# Reading an antibody interface on a bacterial SnoaL-like protein

A tyrosine sits on one strand of this target, with loops from both antibody chains gathered around it. The target is a bacterial SnoaL-like domain-containing protein, possibly just one domain of it, and the binder is an antibody Fv. Every structure and binding outcome here is predicted, and none is measured.

Target: MDGTHEGIVQAFRSRGFRPVYETSAITILTHPDHPGVEVRVGTVYVVIERDGREIYRIHHDRFDMAEALRRLGDPTTSPSSGTAESGEYT

Starting Fv: VH: EVQLVESGGGLVQPGGSLRLSCAASGFSITSYNIHWVRQAPGKGLEWVASINAKSGSTYYADSVKGRFTISADTSKNTAYLQMNSLRAEDTAVYYCARVGHLGDIPVGFDYWGQGTLVTVSS VL: DIQMTQSPSSLSASVGDRVTITCRASQSVSNDLAWYQQKPGKAPKLLIYSASSLQSGVPSRFSGSRSGTDFTLTISSLQPEDFATYYCQQFSFLRRVQFTFGQGTKVEIK

The two are predicted to dock like this:
Amino acid sequence: MDGTHEGIVQAFRSRGFRPVYETSAITILTHPDHPGVEVRVGTVYVVIERDGREIYRIHHDRFDMAEALRRLGDPTTSPSSGTAESGEYT
Amino acid sequence: EVQLVESGGGLVQPGGSLRLSCAASGFSITSYNIHWVRQAPGKGLEWVASINAKSGSTYYADSVKGRFTISADTSKNTAYLQMNSLRAEDTAVYYCARVGHLGDIPVGFDYWGQGTLVTVSS
Amino acid sequence: DIQMTQSPSSLSASVGDRVTITCRASQSVSNDLAWYQQKPGKAPKLLIYSASSLQSGVPSRFSGSRSGTDFTLTISSLQPEDFATYYCQQFSFLRRVQFTFGQGTKVEIK
């Protein structure tokens, strides 16, 4: 993993997320105060799911921890019905 | 061509030890996590252990924790399962498998070896 | 810990039949579920990943679906090569690393 991947993982760790599984391609993090949330830091994208529904997807180059936290804490700004936003952030 | 080949199975007495090998070809074990999955005769599949050979992170099922050690030698592109304090209930065919990726999405165990039999019997 | 309960444990069917196998998770596993086919003396083969995505090279008569914690594998028209044992497997990371398989469903010729 490159330094961008490690930096993003560290940003989530500093907010209490814990790495629970990793491959060479992805790191998966969870947080006890965010039940049902799975953060996947890949080689290109950060993806956050809640109960299998994607709520955030952003390219590493456009990653913003503040926006990620806002999506986790503000359900009125989350994509409805699991709409993917990958094309909108590239 | 992706291949995984297990070796090292055999007959062993309870309390004994064996080391299994999983030789990979067609991909680097630093790029895909390697898992051991076992199947007792006439029974279902049971996950045993996993390794990320690049980071060295390891994961174990409760049934083998403290007795089995998964490791990797990246220069030989090979993963190992050291099995100690063997019990009759460890008798199984042991498969190695890798977790696939489609971009950043895990795909499950997309390639498996043919298995190696471990028999624990007095 | 998450248990995966498959039903039925076995079934008998004829070539051409529609076959449905169900796997129930004891807790939410998100979409982190795969289906495998295993023939006697062979390693398992991945059929479905992410609950409903078809693995490359797998015939389109296989499909997967999810409703809550219930997952279904469907074979729309059973073929002779489909007589095998089928396993679901969860790999949710929401609690701890645990790759739990269902107990299997044996599909036999009637």

Numbering runs sequentially along each chain. At the start, the tyrosine, target Y21, lies against heavy-chain Y59 and light-chain F93, V97 and F99. The heavy chain also hydrogen-bonds to target E22 through S24 and to the backbone of target T43 and Y45. Each design mutates the incumbent, the best so far, and is compared with it.

## 1. What does heavy-chain N52Y do?

N52Y is expected to hurt. In CDR-H2, the asparagine hydrogen-bonds to the backbone of target E22 and T23. With tyrosine, the model cannot place the antibody reliably, probably because a ring cannot reproduce the small amide's bonds.

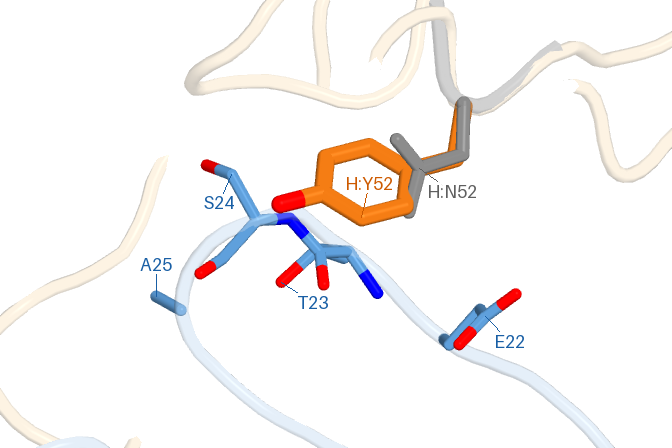
Heavy-chain N52Y laid onto the earlier pose beside target E22 to A25, with the old side chain gray, the new one orange and target residues blue. Each close-up shows one of several predicted models, with close polar atoms joined by dashes; the text counts only contacts that most of the models share.

## 2. How does heavy-chain N52L + light-chain F93L fare?

The pair is expected to hurt. Leucine at heavy-chain 52 has no side-chain hydrogen bonds to offer, and F93L removes a CDR-L3 ring resting on target Y21 and I28. The docking becomes uncertain, and either mutation could be responsible.

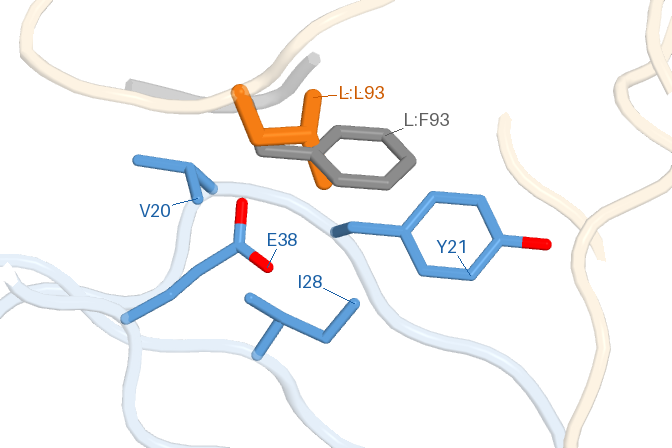
Light-chain F93L with target V20, Y21, I28 and E38.

## 3. What comes of heavy-chain Y32D + G103L?

Together they are expected to help, and this design becomes the incumbent. Position 32 in CDR-H1 only grazes target S24 before and after, while the new CDR-H3 leucine just brushes target A25.

The larger shifts are elsewhere. Light-chain F93 and L94 engage target E38, and light-chain D32 eases away from that like charge, although contacts with target I26 and G52 lapse. The gain may come from this resettling, and neither mutation can take sole credit.

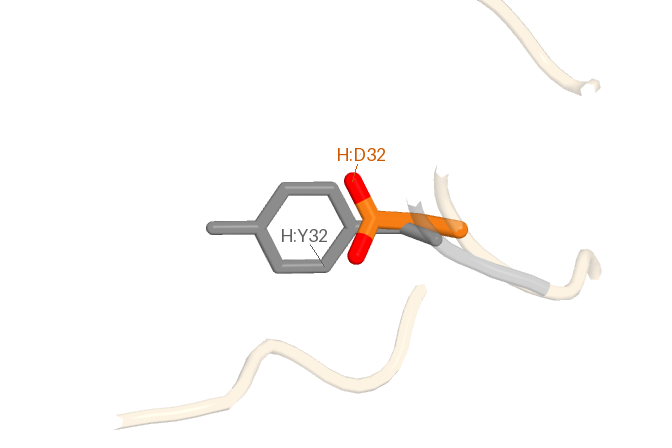
Heavy-chain Y32D, with no target residue close enough to draw.

## 4. What happens with light-chain F99K?

Expect F99K to hurt badly. The CDR-L3 phenylalanine lies against target Y21, and the lysine version has no dependable docking. A flexible, charged chain is probably a poor substitute for one ring resting on another.

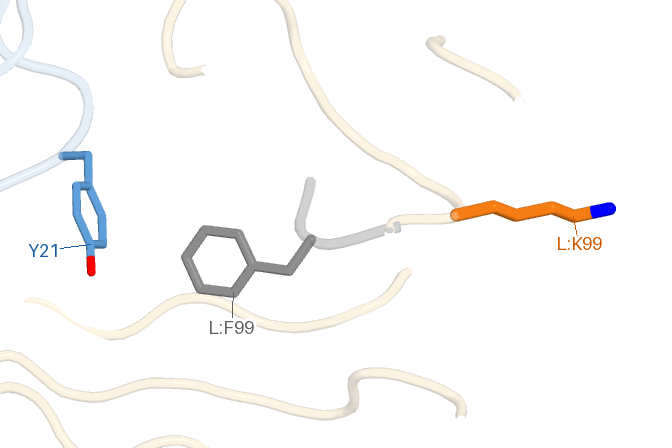
Light-chain F99K laid onto the earlier pose beside target Y21.

## 5. Does heavy-chain T30L matter?

T30L is expected to make little difference, so the incumbent stays. Threonine and leucine both merely skim target S24, which suggests this CDR-H1 position is too peripheral for added hydrophobic surface to count.

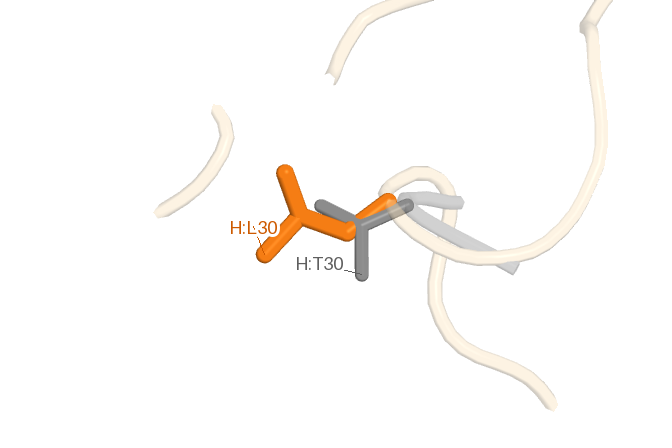
Heavy-chain T30L, with no target residue near enough to show.

## 6. Where does light-chain L94P + F99L lead?

These mutations are expected to hurt. In the incumbent's CDR-L3, L94 covers target G36 and E38, and F99 meets target Y21. The new complex is poorly defined. Proline may distort the loop and leucine may fall short of the ring it replaces, but the two effects cannot be separated.

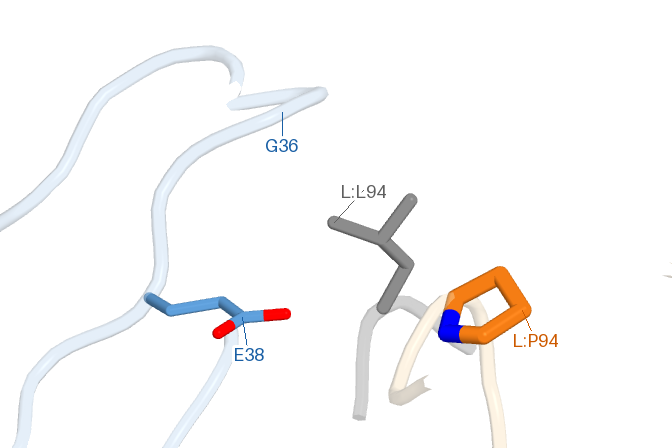
Light-chain L94P with target G36 and E38.

## 7. What about heavy-chain N52G + D104L?

This combination is expected to hurt a great deal. N52 bonds to the backbone of target E22, while D104 in CDR-H3 bonds to the backbone of target T43, V44 and Y45. Neither replacement has a polar side chain, and no convincing complex emerges. Losing both anchors plausibly explains the result, though the share of each is unknown.

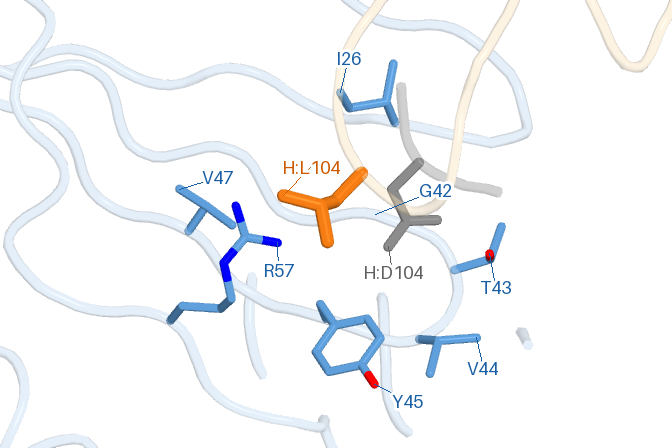
Heavy-chain D104L with target I26, G42 to Y45, V47 and R57.

## 8. What is the effect of light-chain S30D?

S30D is expected to hurt. The CDR-L1 serine makes only glancing contact with target E49 and G52, yet aspartate leaves the antibody's placement in doubt. Repulsion from target E49 and nearby E38 is a reasonable guess.

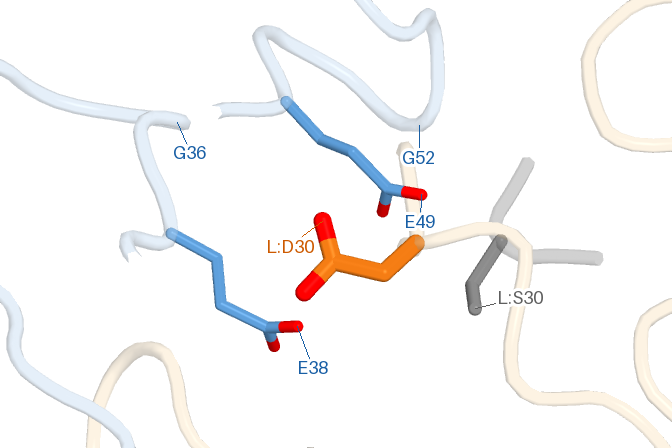
Light-chain S30D with target G36, E38, E49 and G52.

## 9. How does heavy-chain L103A compare?

No real change is expected, and leucine is retained. It barely reaches target A25, and alanine is similarly marginal near A25 and T43. Leucine's bulk therefore seems not to explain design 3, leaving heavy-chain Y32D, the loss of glycine, or both.

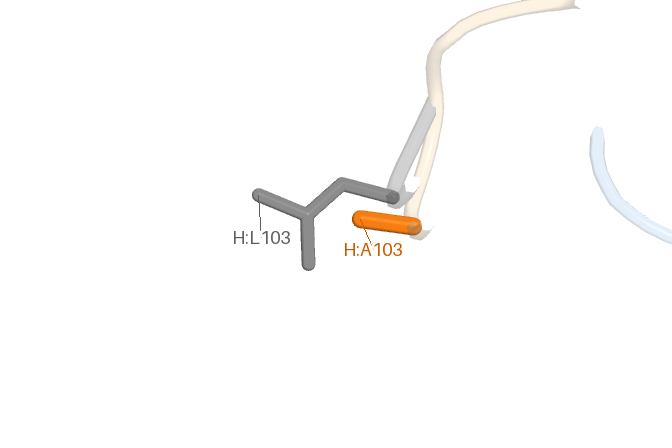
Heavy-chain L103A, with no target residue within drawing range.

## 10. What does heavy-chain S55N change?

S55N is expected to be roughly neutral and is not kept. Either side chain hydrogen-bonds from CDR-H2 to target E22, so a small polar donor appears sufficient. Heavy-chain S57 loses its own bond to that glutamate, while heavy-chain D104 gains contact with target V44.

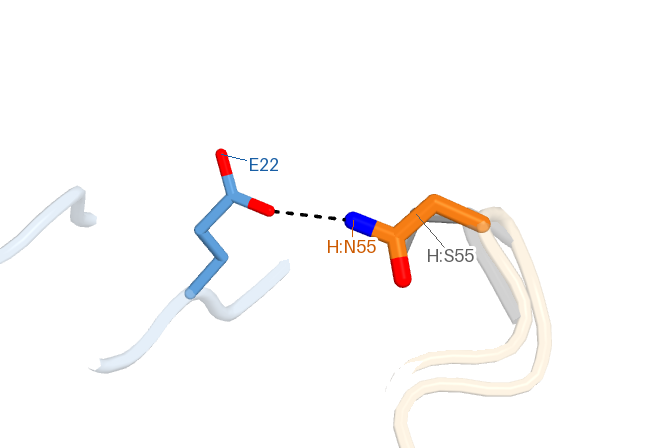
Heavy-chain S55N beside target E22.

## 11. How does light-chain V97K play out?

V97K is expected to hurt severely. This CDR-L3 valine helps enclose target Y21, and with lysine the prediction settles on no trustworthy arrangement. As in design 4, a long, positively charged side chain seems ill suited to this nonpolar contact.

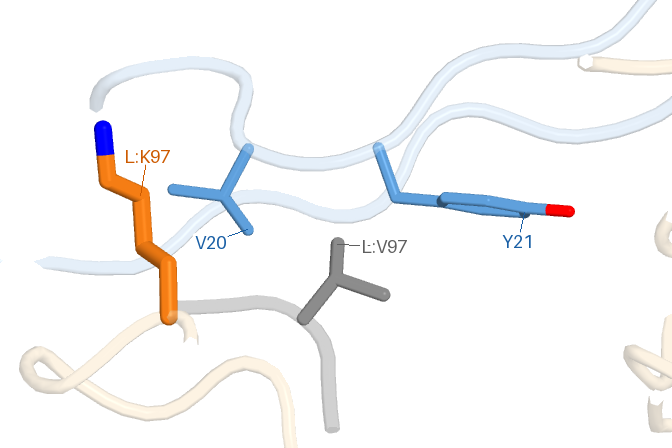
Light-chain V97K with target V20 and Y21.

## 12. What follows from heavy-chain P106L?

P106L is expected to help greatly, making this the new incumbent. The CDR-H3 proline only grazes target R40, whereas leucine nestles against target Y21 and I26. It probably fills a hydrophobic space that proline cannot reach.

The loop adjusts too. Heavy-chain L103 meets target V44, and heavy-chain D104 trades contacts with target G42 and T43 for R40.

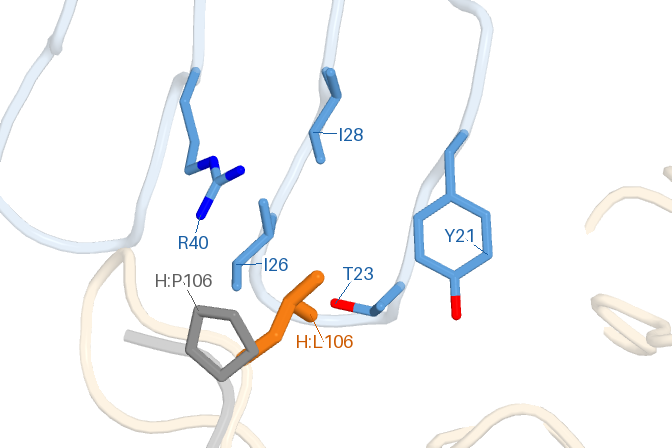
Heavy-chain P106L with target Y21, T23, I26, I28 and R40.

## 13. What happens with light-chain D32S?

The mutation is expected to hurt. This CDR-L1 aspartate is again close to the like charge of target E38, but it also forms a salt bridge with target R40. Serine holds no lasting contact, and CDR-H3 shifts back toward target G42 and T43. The salt bridge apparently outweighs the repulsion.

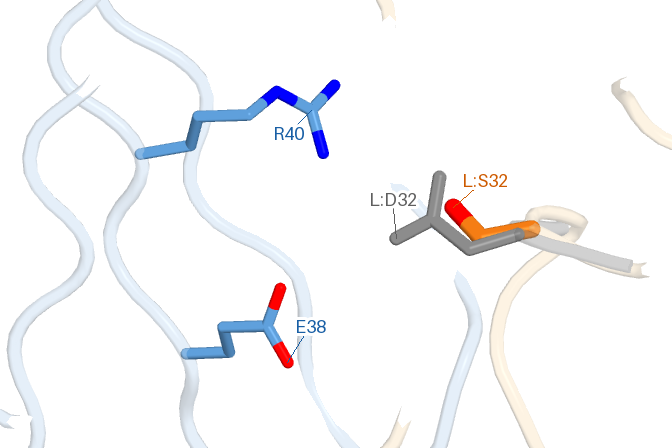
Light-chain D32S with target E38 and R40.

## 14. How does heavy-chain V99E fare?

V99E is expected to help, and it joins the incumbent. Valine at the base of CDR-H3 has no consistent target contact. Glutamate reaches target Y21, lying against it and forming a hydrogen bond, presumably with the hydroxyl. Tyrosine's polar tip can welcome a carboxylate even where its ring favors nonpolar neighbors.

Meanwhile, heavy-chain D104 leaves target R40 for G42 and T43, and heavy-chain L103 moves from target V44 to T43.

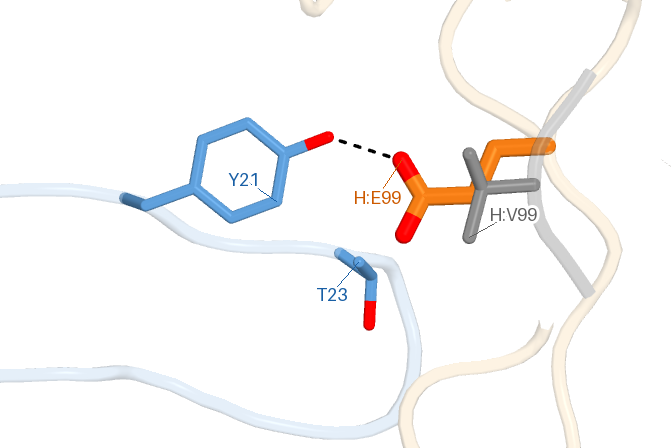
Heavy-chain V99E with target Y21 and T23.

## 15. What comes of heavy-chain N33Y + D104E?

Both together are expected to hurt substantially. Tyrosine in CDR-H1 spreads over target Y21, E22 and T23 and keeps the bond to the E22 backbone, but loses asparagine's bond to Y21. Glutamate gains a salt bridge with target R57 while giving up aspartate's backbone bonds to target T43, V44 and Y45.

Heavy-chain S55 also lets go of target E22. The lost hydrogen bonds seem to matter more than the new contacts, though neither mutation is tested alone.

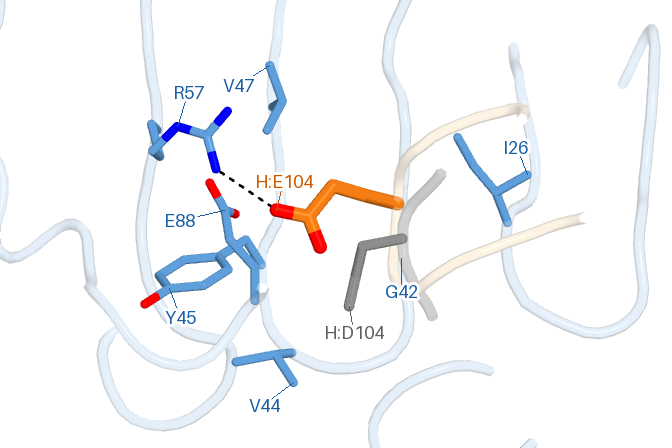
Heavy-chain D104E with target I26, G42, V44, Y45, V47, R57 and E88.

## 16. What does light-chain F99P do?

F99P is expected to hurt. Proline loses phenylalanine's contact with target Y21. Heavy-chain H35 picks up a hydrogen bond to that tyrosine, but CDR-H3 loosens around target G42 and T43. Every replacement tried at light-chain 99 removes the aromatic ring, which is plausibly the shared problem.

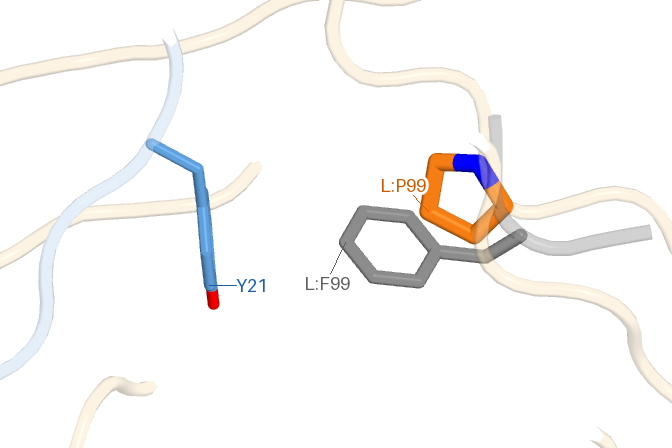
Light-chain F99P beside target Y21.

## What this target wants

The best design is number 14, carrying heavy-chain Y32D + V99E + G103L + P106L. It is predicted to bind far better than the start, with a confidently modelled interface.

Final Fv: VH: EVQLVESGGGLVQPGGSLRLSCAASGFSITSDNIHWVRQAPGKGLEWVASINAKSGSTYYADSVKGRFTISADTSKNTAYLQMNSLRAEDTAVYYCAREGHLLDILVGFDYWGQGTLVTVSS VL: DIQMTQSPSSLSASVGDRVTITCRASQSVSNDLAWYQQKPGKAPKLLIYSASSLQSGVPSRFSGSRSGTDFTLTISSLQPEDFATYYCQQFSFLRRVQFTFGQGTKVEIK

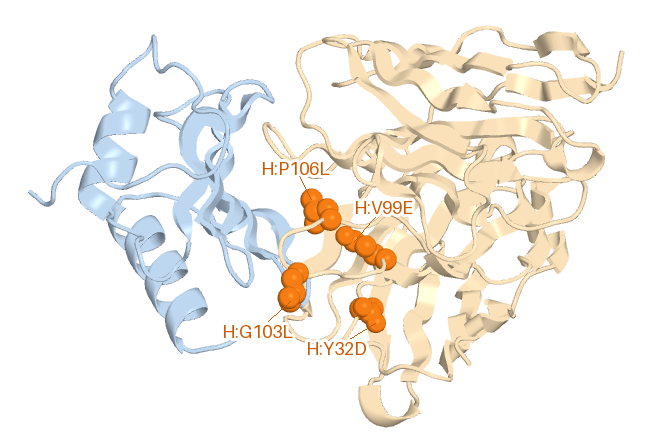
The final complex, with the target pale blue, the binder pale orange and side chains that differ from the start as orange spheres.

The predictions favor surrounding target Y21 with an aromatic ring at light-chain 99, a small hydrophobic side chain at light-chain 97, and hydrogen-bonding partners in heavy-chain E99 and N33. Heavy-chain Y59 and light-chain F93 complete the enclosure. Leucine suits heavy-chain 106, where it ends up against target I26.

Around that core, they favor short polar side chains: heavy-chain N52 for the target E22 backbone, serine or asparagine at heavy-chain 55 for its side chain, and light-chain D32 for target R40. Heavy-chain D104 appears suited to the backbone of target T43 to Y45, although it is only ever changed alongside another mutation. Heavy-chain 30 and 103 tolerate the alternatives tried.

The changes to avoid, by these predictions, are lysine at light-chain 97 or 99, aspartate at light-chain 30, and swaps that sacrifice backbone hydrogen bonds or the salt bridge to target R40.